The surface our binder covers on the manganese transport regulator from Bacillales is almost entirely helical, with leucines and a tyrosine set among charged and polar side chains, many of them acidic. The binder is a 68-residue miniprotein that meets it with two helices. All structures and effects described here come from a structural model, so they are plausible predictions that remain untested.

The target sequence is: MKPTPSMEDYLEKVYLLIKNKGYARSADMASLLDVNPSSVTKMIQKLGEMGYINYEKYRGITLTTKGEQAAKSLVEKHQILEELLRRIGVDEDKIYHEVEGIEHYISDQTVERLSNLIDFFNKHQAIQNSFMNFRNNEKKHF

The starting binder is: SKEEEEALEKKLKRLRRKLEIKKIQLQIAKNAGGKKGEEDAKRYEKIIKKYHKIIKRLSEELERVRAQ

Predicted structure:
Amino acid sequence: MKPTPSMEDYLEKVYLLIKNKGYARSADMASLLDVNPSSVTKMIQKLGEMGYINYEKYRGITLTTKGEQAAKSLVEKHQILEELLRRIGVDEDKIYHEVEGIEHYISDQTVERLSNLIDFFNKHQAIQNSFMNFRNNEKKHF
Amino acid sequence: SKEEEEALEKKLKRLRRKLEIKKIQLQIAKNAGGKKGEEDAKRYEKIIKKYHKIIKRLSEELERVRAQ
């Protein structure tokens, strides 16, 4: 059974918290996702039923093997999409929000191709610079 | 105006929350170490500096709006 976009957002934040400090608490989740505590409780329960997380009264939220694999993949996809938007000149204060809006619908193949494009720019900095100059000269007002 | 003040306050709250996420990613990169960890950490430090600059600019604008 495939997690919804909202479930994926939760998995990403659980993964980041555990990688950072070894545990994830419901309060931390509520803060990072800007949701109320009752929403966190309901989602934790649902993710547990699907086999992605465990909840232990004194340890808090932990990832199953299935959950960790899914969360790691989602975090990597998010990072690649952020870098793409940064490379094409999207303002930093917009990048995170816009990636959250599209990441759940981008295939693994598309992410791979975008990663290849980023690598190409890394190896060809003059081309990256030329792209940015082209963008500045071709102003479009949406 | 009151609307302008509220919009700036909301945007600043959102940006500070995303900054917290970037700080978490920086710490993860530092913990991972090695060449990849160091490269990731440098990237996140640059991103965090951009967030601080934007937050400072918007905070100053908010103060100007409140002072009118």

On the binder's first helix, I21, I24 and I28 lie across a patch that includes target L16, L32 and Y96. The second helix faces target Q79, R86, E92 and D93. Each step mutates the best design so far, which we call the template.

## Step 1: K22Y

Here is the binder carrying K22Y, which is predicted to bind about as well as the template. On the first helix, K22 forms a salt bridge with target E82. Tyrosine instead hydrogen-bonds to E82 and rests against both it and target Y96, apparently an even trade. We keep the template.

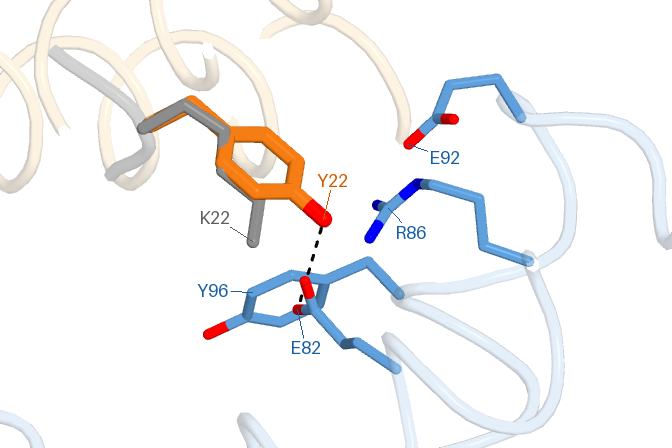
K22Y is shown with the old side chain in gray, the new one in orange, and target E82, R86, E92 and Y96 in blue. Dashes in these pictures mark polar contacts in a single prediction; a bond that most other predictions lack is treated as absent in the text.

## Step 2: K22R/I24Y/K50H

With K22R/I24Y/K50H, predicted binding deteriorates. R22 pairs with target E82 and E92 but approaches the positive R86. Y24 adds target L17 to its neighbors, while H50 stays against target E92. Repulsion at 22 or bulk at 24 may outweigh the gains, and none of the three is kept.

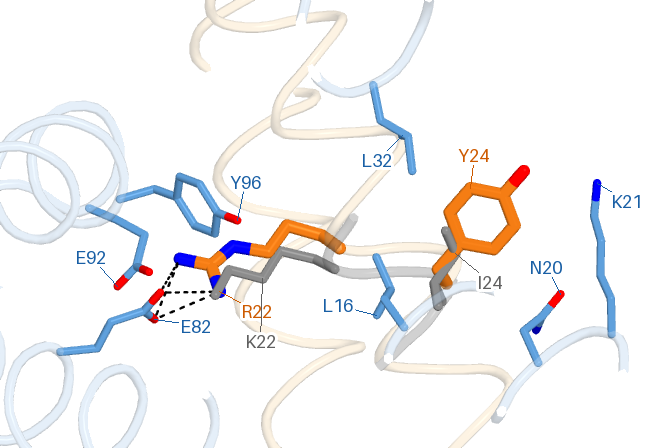
I24Y and K22R appear with target L16, N20, L32, E82, E92 and Y96.

## Step 3: R17Y/K18I/I28Y

Given R17Y/K18I/I28Y, the model expects greatly diminished binding. The first helix gives up the salt bridges from R17 to target D34 and from K18 to target E100. Y28 also loses isoleucine's hold on target L16 and N20, retaining only K19. Any of these losses could contribute, and the template stands.

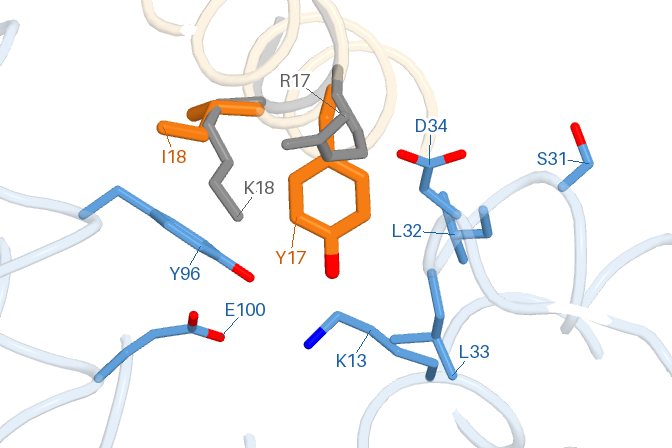
R17Y and K18I are drawn with target L32, L33, D34, Y96 and E100.

## Step 4: R14Q/K18L/Y44W

When R14Q/K18L/Y44W is modeled, the complex is stabilized, and this becomes our template. Position 14 loses a glancing contact with target D93. L18 stays on target Y96 without the bridge to E100. On the second helix, W44 leans against target Q79, where tyrosine made a hydrogen bond. Binder R17 also gains a hydrogen bond to the backbone of target L32. We cannot tell which mutation deserves the credit.

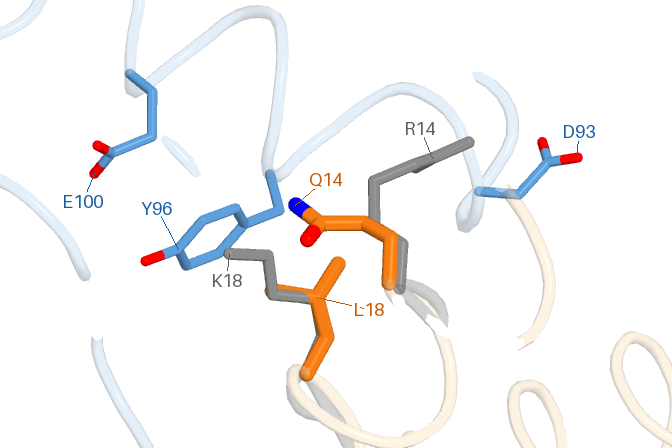
K18L and R14Q appear with target D93, Y96 and E100.

## Step 5: Q25P/Q27M/K50T

The Q25P/Q27M/K50T variant's predicted affinity is lower than the template's, so we set it aside. M27 only grazes target N20, which glutamine sat against, and T50 cannot keep the salt bridge that K50 now makes with target E92. Proline at 25 may also strain the first helix, since it lacks a backbone hydrogen-bond donor.

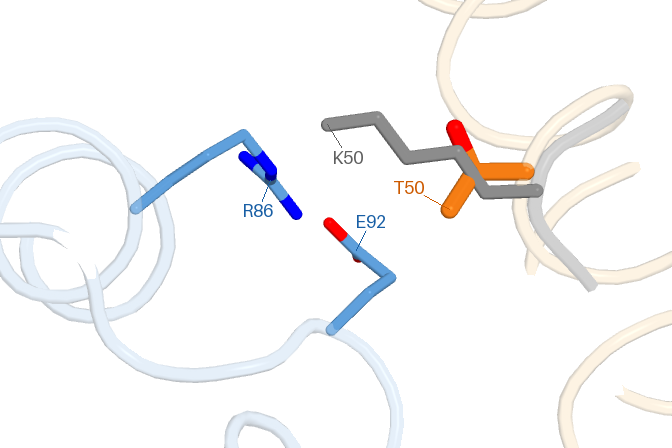
K50T is shown beside target R86 and E92.

## Step 6: L18E

Now take the binder carrying L18E, which outperforms the template in predicted binding and replaces it. Glutamate lies against target Y96 just as leucine does, and binder R17 loses its hydrogen bond to the backbone of target L32. The gain belongs to this one mutation, but the contacts do not explain it.

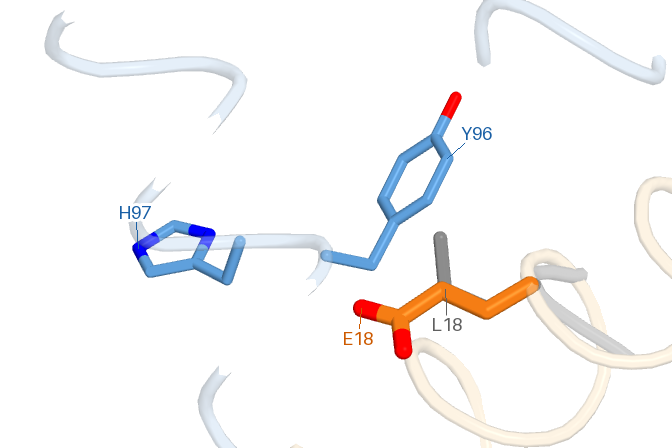
L18E appears with target Y96 and H97.

## Step 7: E63A

With E63A, computed binding holds steady. Neither side chain makes a lasting contact with the target from this site late in the second helix, which probably explains the indifference. The template keeps E63.

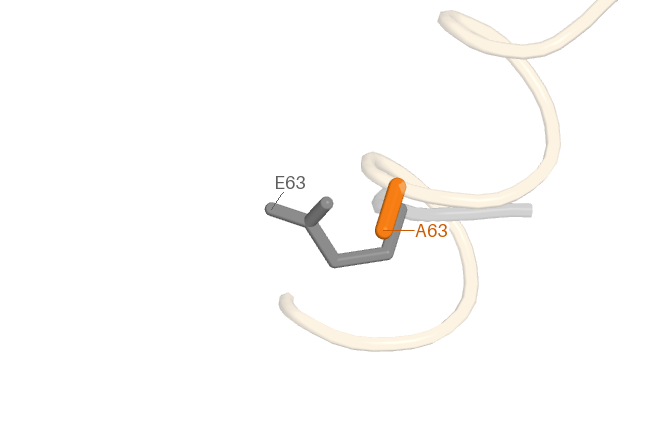
E63A is shown with no target residue near enough to draw.

## Step 8: K22I

Given K22I, the model expects weaker binding, so lysine stays. The salt bridge to target E82 disappears, and isoleucine finds no steady partner. New contacts from binder E20 to target L32 and binder Q25 to target Q79 seem not to compensate. Position 22 appears to need a polar tip that reaches E82.

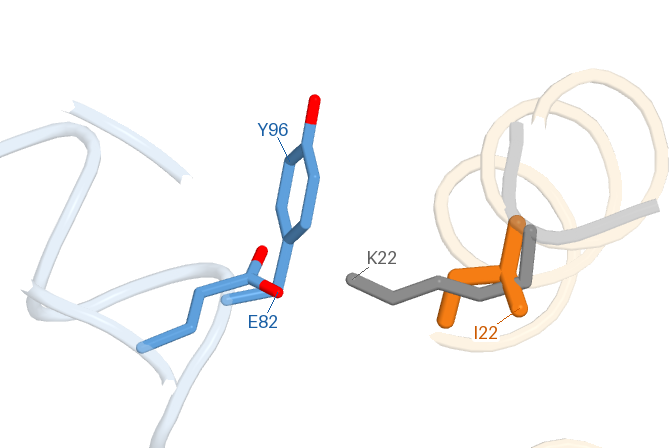
K22I is drawn with target E82 and Y96.

## Step 9: L15H

When L15H is modeled, the complex is about as stable as before. Histidine, like leucine, sits against target D93. Binder R57 gains a salt bridge to that aspartate while binder K11 loses a hydrogen bond to its backbone, changes that may cancel. We keep L15.

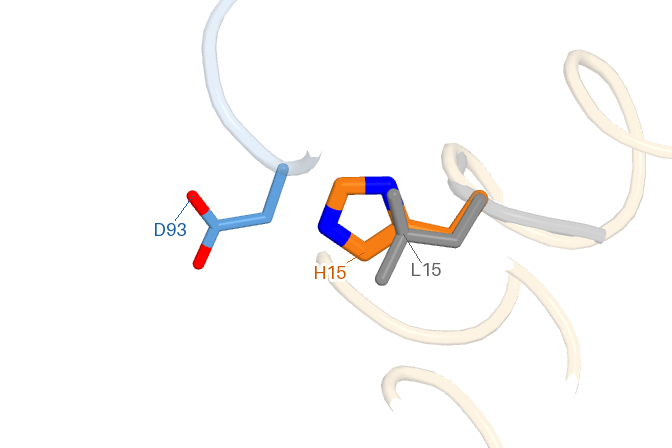
L15H appears beside target D93.

## Step 10: E18D/I21V/Q25E

The E18D/I21V/Q25E variant's predicted affinity is far lower than the template's. D18 and V21 are shorter but still touch target Y96, and V21 exchanges target K13 for L32. E25 hydrogen-bonds to target Q79. Binder R43 gains a salt bridge to target E83, while binder K50 loses its bridge to target E92. Shortening two side chains around Y96 may loosen the fit, though the cause is not isolated. We discard all three.

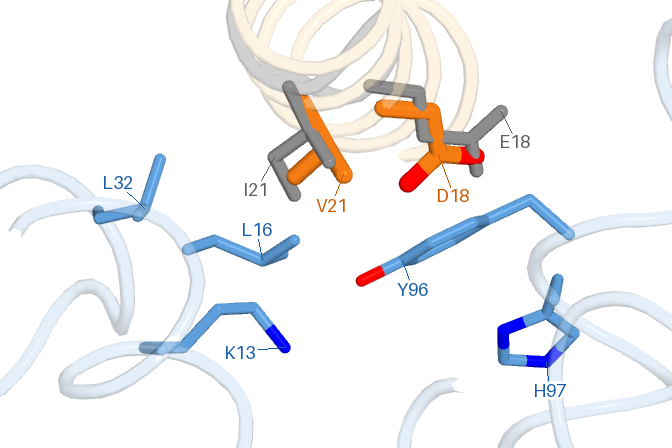
I21V and E18D are shown with target K13, L16, L32, Y96 and H97.

## Step 11: K50R

Here is the binder carrying K50R, which matches the template in predicted binding. Arginine reproduces both lysine's salt bridge with target E92 and its closeness to the positive target R86, so the balance of charges seems unchanged. K50 stays.

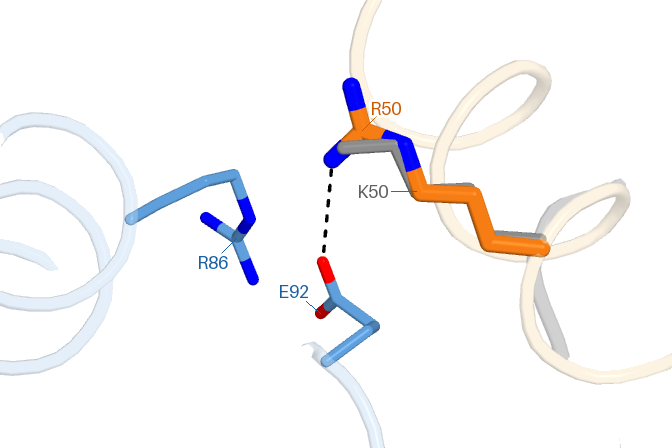
K50R is drawn with target R86 and E92.

## Step 12: K11L/Q14R/Q68S

With K11L/Q14R/Q68S, modeled binding stays about level. L11 loses lysine's hydrogen bond to the backbone of target D93, but R14 supplies one while remaining against target H97. One may simply stand in for the other. Position 68, at the binder's tail, has no steady target contact either way. The template is unchanged.

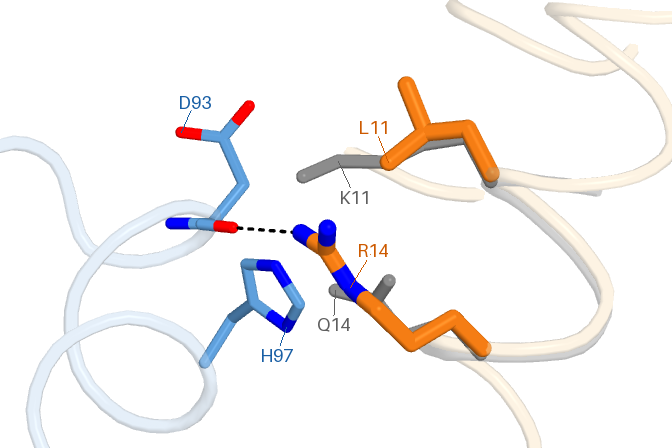
Q14R and K11L appear with target D93 and H97.

## Step 13: K11R/R17K/I54L

Given K11R/R17K/I54L, the model expects diminished binding, and we keep the template. R11 and L54 both still contact target D93, though binder L15 no longer does. K17 touches target D34 but loses arginine's salt bridge there and its contact with target L32. That makes position 17 a reasonable suspect, as arginine offers more reach and a broader charged group.

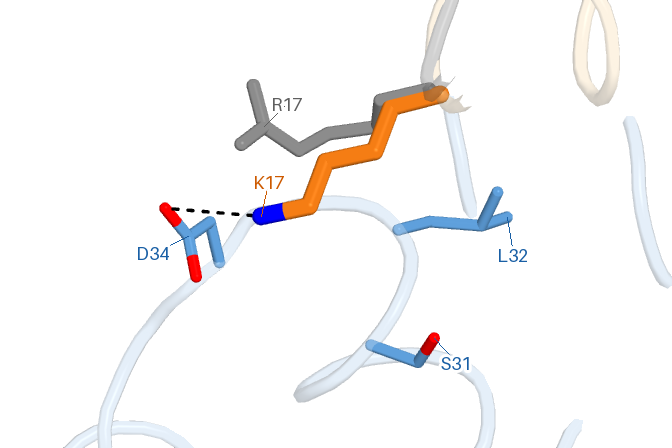
R17K is shown with target S31, L32 and D34.

## Step 14: Q14R/K22Y/R43K

When Q14R/K22Y/R43K is modeled, the complex is stabilized, giving us a new template. R14 hydrogen-bonds to the backbone of target D93, and binder K11 switches from that role to a salt bridge with D93. Y22 again trades a salt bridge for a hydrogen bond to target E82 and contact with E82 and Y96. Position 43 has no steady partner before or after.

Recall that K22Y alone made little difference on the starting binder, as did Q14R in a variant lacking K11. Having K11 and R14 together may help in this setting, but no single mutation can claim the gain.

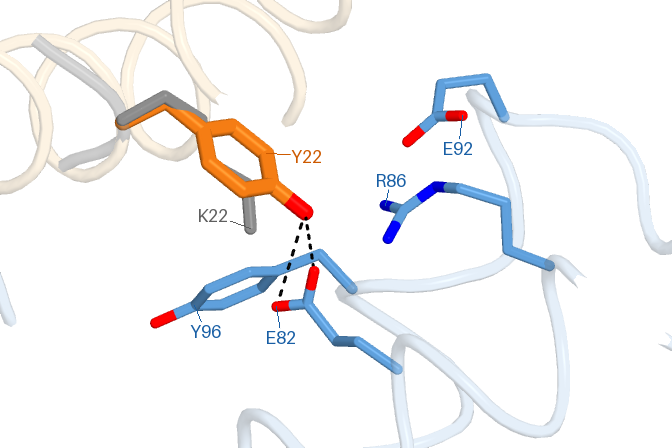
K22Y appears with target E82, R86, E92 and Y96.

## Step 15: K11H/I21F/N31R

The K11H/I21F/N31R variant's computed affinity is lower than the template's, so it is dropped. H11 loses the salt bridge and only brushes target D93. F21 reaches target L32 while binder I24 loses touch with it, suggesting that the ring crowds its neighbor. R31 preserves asparagine's hydrogen bond to the backbone of target N20.

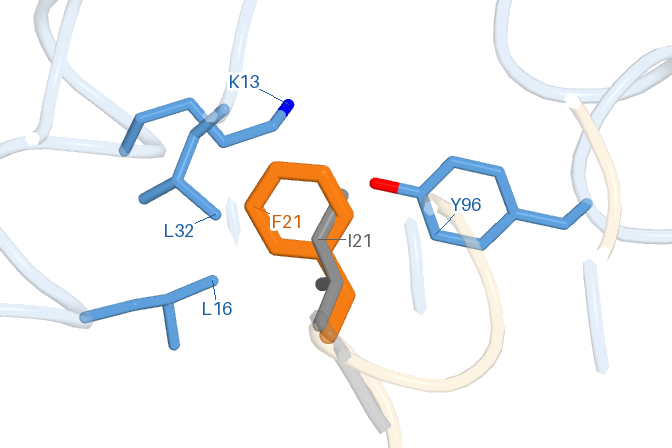
I21F is drawn with target K13, L16, L32 and Y96.

## Step 16: E18R/I24V/Y51Q

Consider the binder carrying E18R/I24V/Y51Q, which falls far short of the template in predicted binding and is not kept. R18 still meets target Y96, but with the charge reversed. The smaller V24 no longer reaches target L32, and Q51 replaces a ring's contact with target E92 by a hydrogen bond. Binder R14 loses its contacts with target D93 and H97, and binder L15 leaves D93, so the cost may be spread across the interface.

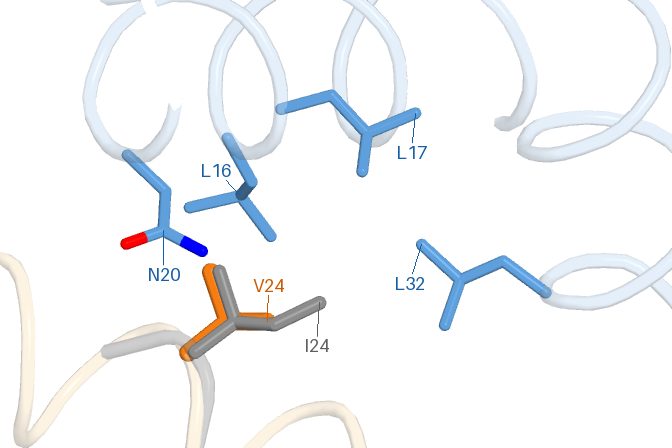
I24V is shown with target L16, L17, N20 and L32.

The best design overall comes from step 14, and it is predicted to bind far better than the start, with a confidently modeled interface. Since position 14 has returned to arginine, its net mutations are K18E/K22Y/R43K/Y44W.

Its sequence is: SKEEEEALEKKLKRLRRELEIYKIQLQIAKNAGGKKGEEDAKKWEKIIKKYHKIIKRLSEELERVRAQ

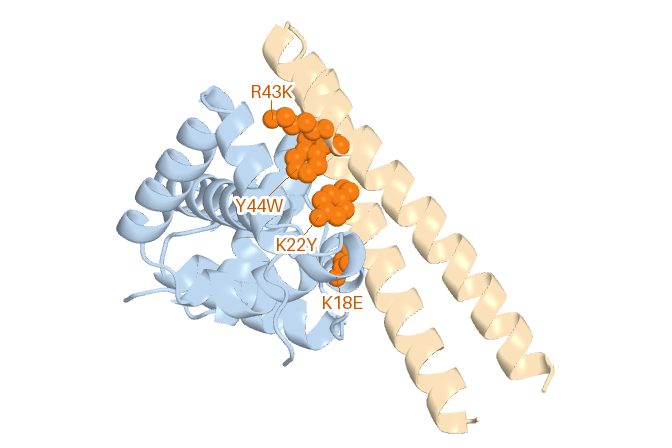
The final complex shows the target in pale blue, the binder in pale orange, and side chains that differ from the start as orange spheres.

So what does this target want from a binder? The predictions favor a ridge of medium-sized hydrophobic side chains, I21, I24 and I28, over target L16, L32 and Y96. Around it, they favor partners for the target's acids: K11 and R14 for D93, R17 for D34, and lysine or arginine at 50 for E92. The second helix adds W44 against target Q79, with I47, Y51 and I54 along target E92 and D93. The cleanest evidence, from single mutations, favors glutamate over leucine at binder position 18, and lysine or tyrosine at 22 to reach target E82.

The predictions argue against isoleucine at 22. More tentatively, because these mutations come in groups, they also discourage aromatic rings in the isoleucine ridge, valine at 21 or 24, replacing R17, and proline within the first helix.